A tryptophan on a helix lay at the centre of the site on the target, an archaeal UPF0033 domain-containing protein. Acidic side chains flanked it on one side and a hydrophobic patch on the other. The binder was a nanobody, and in each round a script mutated the best design so far, called the incumbent. All structures and changes in binding were computed, not measured.

Target sequence: MRADIVVDARYKSCPGPLIMLFETVKGATSRAFIELLATDPDAVSDVKEWVEAVGHEFLRVDVESDVYAIYVKIR

Starting nanobody: QLQLVESGGGLVQAGGSLRLSCTASGSVRSAGWFRQGPGKEREFVAVIFLRTGFTYYVDSVKGRFTISRDNAKNTLYLQMNSLKSEDTAVYYCAAFNTDYNQGNLYWGKGTRVTVSS

Predicted complex (target, then binder):
Amino acid sequence: MRADIVVDARYKSCPGPLIMLFETVKGATSRAFIELLATDPDAVSDVKEWVEAVGHEFLRVDVESDVYAIYVKIR
Amino acid sequence: QLQLVESGGGLVQAGGSLRLSCTASGSVRSAGWFRQGPGKEREFVAVIFLRTGFTYYVDSVKGRFTISRDNAKNTLYLQMNSLKSEDTAVYYCAAFNTDYNQGNLYWGKGTRVTVSS
């Protein structure tokens, strides 16, 4: 997948990756497609639950070399 | 099982203020407020991440509402200022606990806020 914005939250403990995502979301003014890179596996569940709860779309997660690529679309 | 109990709802005039409370039966990792207005779906209002203190708000309440916490009382607050009739809703507390119970938020029963013009 190609993303409009890449948020690099690798090597950050939860909830750091989700915080970085939400800071990026505050700045987004369109239906942006965001790739969030994380190494803490708990980031996947944090993002999925809170992103959907706030009204954005959790698309999928890919895993490459112990890096989670989490894909979200802003609504 | 985490229990969440909201309080502080009531009738308030437009332009007024109200503070909601949510007391949790155990430790929480992150917590927030949602609301459901008449004939509407439940919508997000605010969230706080308790380890860092980071907060995030829906645009319609930004600058008017403040989410905060009292860790000693295991209690979250939603300070609501400059209230509008559009803020009329049942307000729900939601949270993840610190025991990772993946995939689920815990929900309170709600507290009613009515803003009269």

Numbering ran sequentially along each chain, not by an antibody scheme, and every mutation was in the nanobody. At the start, its S30, F34, V47, F96 and L105 surrounded that tryptophan, target W50. Nanobody F49, F54 and Y56 covered the target's hydrophobic P15, L18, I19 and F22, while nanobody R29 formed a salt bridge with target D46.

Round 1 tried G32A+R51Q+Y56W. G32 had grazed target W50, R51 had hydrogen-bonded to the backbone of target C14, and Y56 had rested against target F22. The variant ranked lower than the starting design. It could not be placed reliably on the target, so no contacts were available to explain the loss.

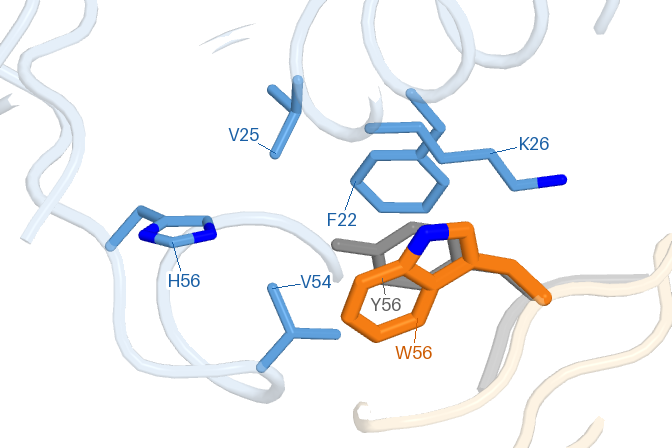
Y56W overlaid on the earlier pose near target F22 and K26, with the old side chain gray, the new one orange and target residues blue. The close-ups each come from a single predicted structure, whose polar contacts are dashed; only those that persist from model to model count as bonds in the text.

Round 2 tested R51W+Y100E+G103Y. Besides R51's bond to target C14, this involved Y100, which lay against target D42, and G103, which brushed target E49. The result was expected to be a weaker binder and had no dependable pose. A glutamate beside the target's acidic residues may have been repelled, although either new aromatic ring could also have interfered.

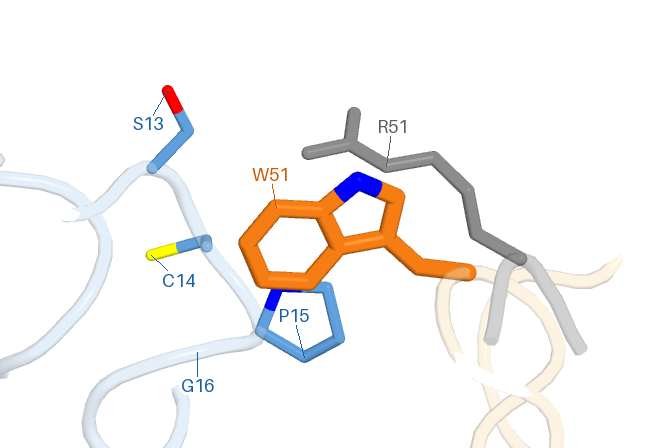
R51W overlaid on the earlier pose, beside target S13, C14, P15 and G16.

In round 3 came F96G+N101G+G103A. F96 had pressed against target E49 and W50, N101 had no lasting contact, and G103 only just reached target E49. This variant ranked far higher and became the incumbent. G96 hardly met target E49, but A103 settled against target K48 and E49, and nanobody R29 gained a salt bridge to that glutamate. Removing the bulky ring may have let the loop and the arginine fit around it, though no single mutation could be credited.

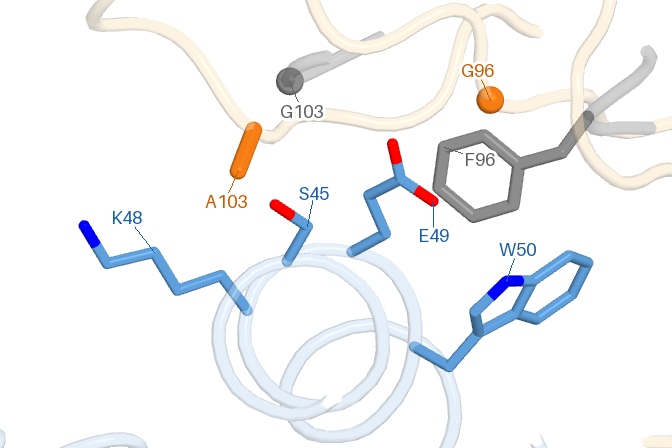
F96G and G103A with target S45, K48, E49 and W50.

Round 4 made V47L+T52S+L105V. V47 had contacted target W50, T52 had skimmed target C14 and P15, and L105 had lain across target E49, W50 and A53. The design was superior by the score, and all three mutations were kept. L47 and V105 still met the tryptophan, while S52 remained marginal. Nanobody A94 now also packed against it, and nanobody N97 gained a backbone hydrogen bond to target E49. Redistributing hydrophobic bulk probably let these unchanged neighbours sit closer.

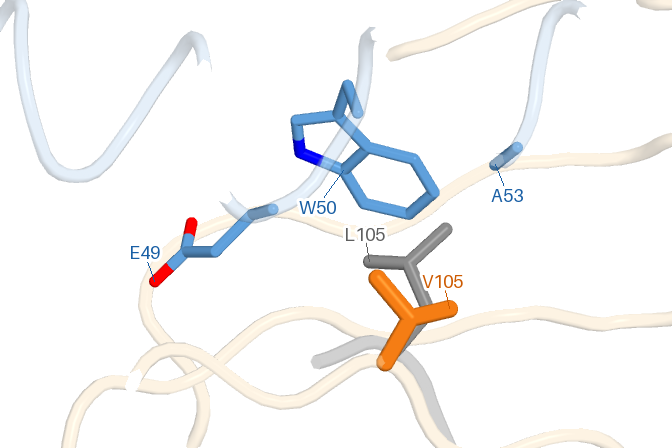
L105V beside target E49, W50 and A53.

Round 5 introduced Y56F+A94Y. By now Y56 lay along target I19, F22 and E23 and hydrogen-bonded to the last of these, while A94 touched target W50. By the model, the variant was far less likely to bind, and no reliable pose emerged. Phenylalanine lacked the hydroxyl for that bond, and tyrosine may have been too large for the alanine's space. Either could have been responsible.

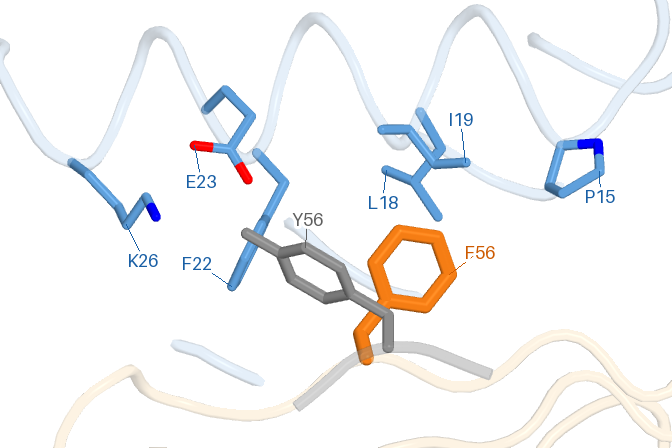
Y56F among target I19, F22, E23 and K26.

The mutations of round 6 were L47V+N97V+T98S. L47 had rested on target W50, N97 had its backbone bond to target E49, and T98 had hydrogen-bonded to target S45 and E49. The variant ranked lower. V97 lost the backbone bond, and S98 held target E49 but not S45. V47 still touched the tryptophan, which nanobody F49 now reached and nanobody V105 left. The thinner hydrogen bonding was a plausible cause.

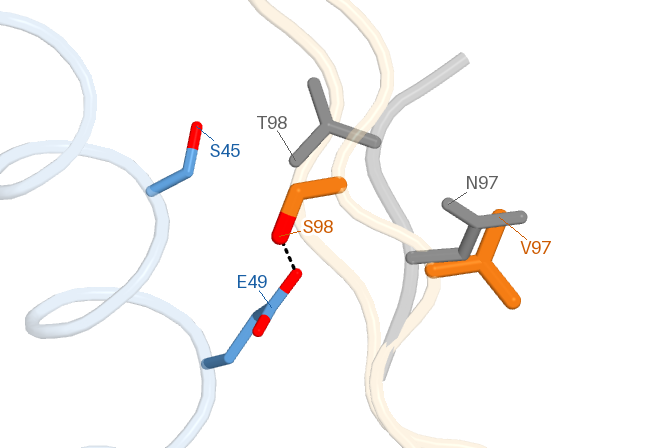
T98S and N97V with target S45 and E49.

Round 7 brought R29Y+F54M+Y56L. R29 had paired with target D46 and E49, F54 had covered target P15 and I19, and Y56 had spanned target I19, F22 and E23. The design was far inferior by the score and lacked a trustworthy pose. It probably suffered from giving up a complementary charge, two rings on the hydrophobic patch, or both.

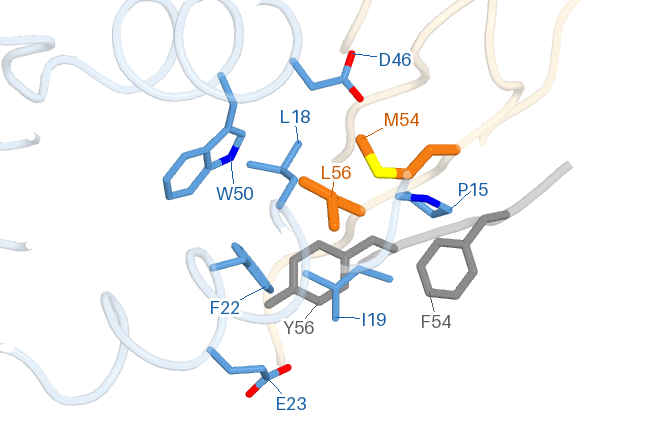
Y56L and F54M near target P15, L18, I19, F22 and E23.

Round 8 combined L47V+T98S+A103P. L47 had contacted target W50, T98 had bonded to target S45 and E49, and A103 had leaned on target K48 and E49. A weaker binder was predicted. P103 added contact with target S45, but S98 made no hydrogen bonds to the target, nanobody N97 lost its backbone bond, and nanobody V105 again slipped off the tryptophan. Extra packing apparently did not repay those losses.

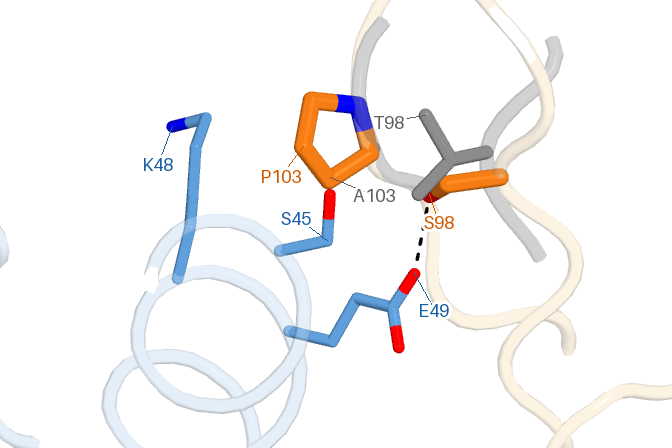
A103P and T98S beside target S45, K48 and E49.

Round 9 tried A31M+R51K. A31 had only grazed target W50, and R51 no longer had a steady partner. The variant was more likely to bind, by the model, and replaced the incumbent. M31 still hardly touched the tryptophan and K51 merely brushed target D42, so the contacts did not explain the gain.

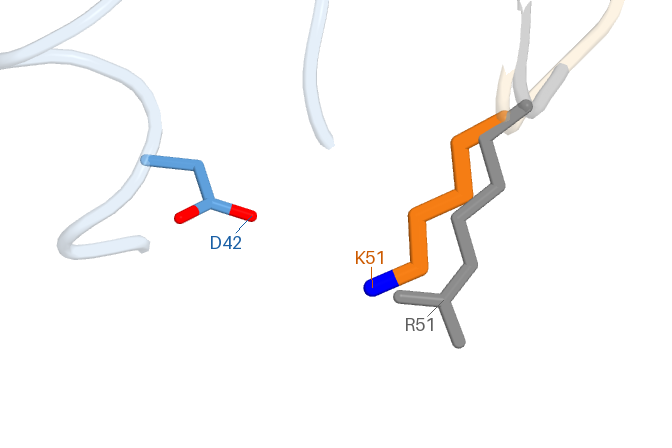
R51K near target D42.

Round 10 applied L47V+A103P. In the new incumbent, L47 reached both F22 and W50 of the target, and A103 lay against target K48 and E49. The pair was inferior by the score. The shorter V47 lost target F22, and although P103 again added target S45, nanobody T98 lost its backbone bond to target E49. Both proline variants thus lacked a backbone bond, suggesting a strained loop, but both also carried L47V.

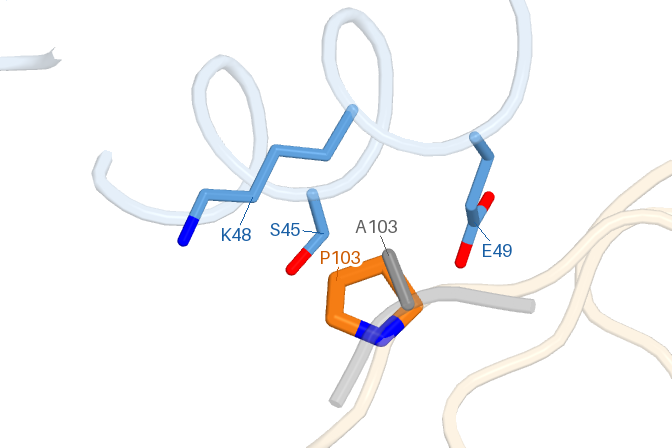
A103P with target S45, K48 and E49.

Round 11 tested K51N+Y56R+G101I. K51 had been at the edge of target D42, Y56 had engaged target I19, F22 and E23, and G101 had no regular contact. The variant ranked far lower, with no credible placement. Arginine may have replaced the ring's packing poorly, or isoleucine may have restricted a loop that needed glycine's flexibility.

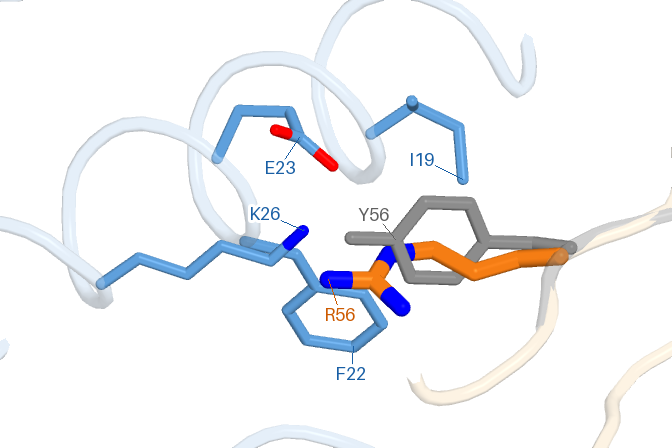
Y56R overlaid on the earlier pose, among target I19, F22, E23 and K26.

In round 12, R29S+L47Q+F54Y altered the residues that had met target D46 and E49, target F22 and W50, and target P15 and I19, respectively. This was expected to be a much weaker binder, and its pose was uncertain. Likely reasons were the missing positive charge and the polar groups placed against hydrophobic surface.

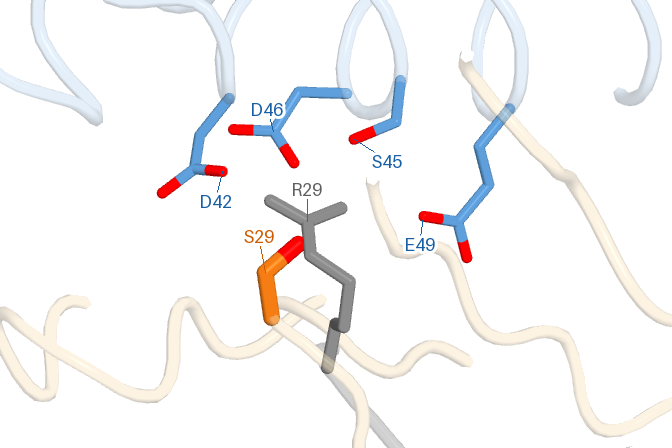
R29S near target D42, S45, D46 and E49.

Round 13 made F54L+G96F+T98S. F54 had sat on target P15 and I19, G96 had lightly touched target E49 and W50, and T98 had bonded to target S45 and E49. The model found binding far less likely and settled on no pose. Restoring F96 may have undone the fit reached in round 3, although the other mutations could have contributed.

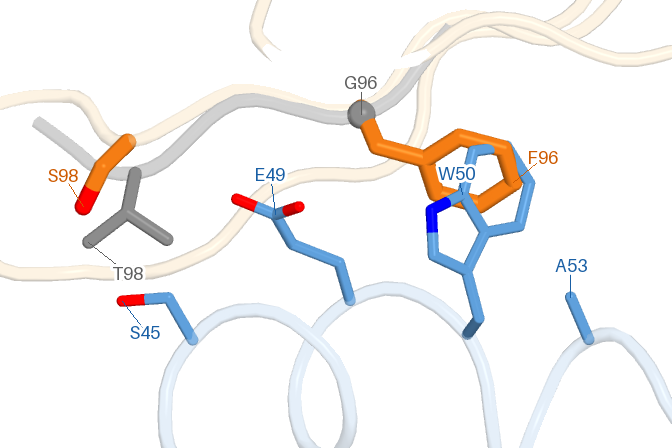
G96F and T98S overlaid on the earlier pose, with target S45, E49, W50 and A53.

Round 14 introduced R29N+K51Y+G96W. R29 had formed salt bridges with target D46 and E49, while K51 had skimmed target D42, and G96 target E49 and W50. The variant was far inferior by the score and could not be positioned with confidence. Removing two positive charges near an acidic surface, or forcing a large ring into glycine's place, could have accounted for this.

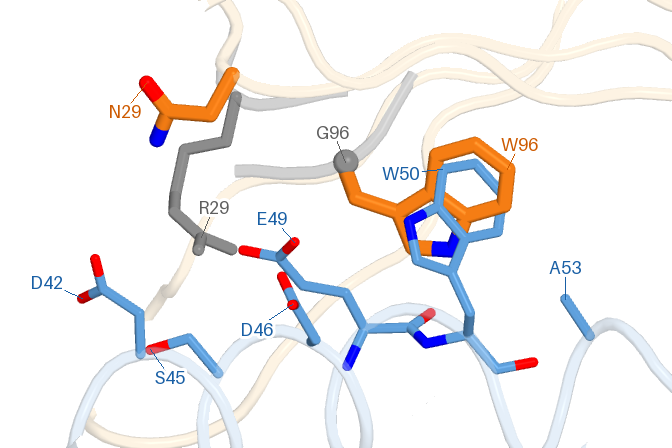
R29N and G96W overlaid on the earlier pose, near target D42, D46, E49 and W50.

Round 15 combined F54L+N97V+T98S. F54 had covered target P15 and I19, N97 had bonded to target E49, and T98 to target S45 and E49. The design ranked far lower and gave no reliable pose. The same two loop mutations had accompanied a milder loss in round 6, which cast suspicion on F54L, though the backgrounds differed.

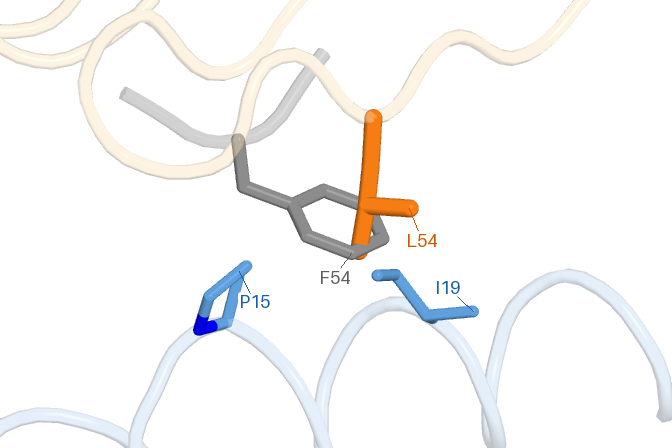
F54L beside target P15 and I19.

Round 16 tried S30K+N104I. S30 had both packed against and hydrogen-bonded to target W50, while N104 had scarcely reached target E49. A much weaker binder was predicted, without a dependable pose. A long lysine probably could not reproduce serine's close fit, but its effect was not separated from that of N104I.

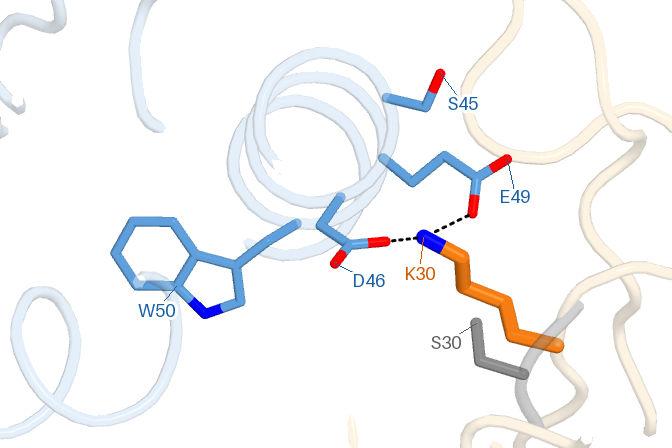
S30K with target S45, D46, E49 and W50.

The best design overall was the incumbent from round 9, carrying A31M+V47L+R51K+T52S+F96G+N101G+G103A+L105V. It ranked far higher than the start, and its interface was predicted with confidence.

Final nanobody: QLQLVESGGGLVQAGGSLRLSCTASGSVRSMGWFRQGPGKEREFVALIFLKSGFTYYVDSVKGRFTISRDNAKNTLYLQMNSLKSEDTAVYYCAAGNTDYGQANVYWGKGTRVTVSS

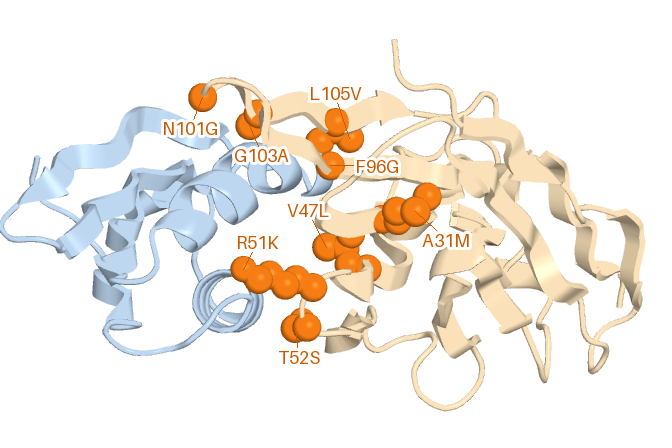
The final complex, with the target pale blue, the nanobody pale orange and the side chains that differ from the start as orange spheres.

The predictions favored a binder that enclosed target W50 with one aromatic residue, F34, and several small or aliphatic ones: a hydrogen-bonding S30, plus L47, A94 and V105. On the target's hydrophobic patch, they favored the rings of nanobody F49, F54 and Y56, with the tyrosine also bonding to target E23. Nanobody F44 and W107 covered target V54 and A53, and nanobody D59 paired with target K26. The acidic side, around target D46 and E49, was best matched by a positive R29 and a nanobody loop with a tiny G96, a compact A103 and hydrogen bonds from N97 and T98.

The model disfavored variants that put bulk at nanobody positions 30, 94 or 96, removed the charge at 29, shortened L47 or made it polar, replaced F54, Y56 or T98, or placed proline at 103. Because mutations always came in groups, these preferences were inferred from combinations and were not established for any position alone.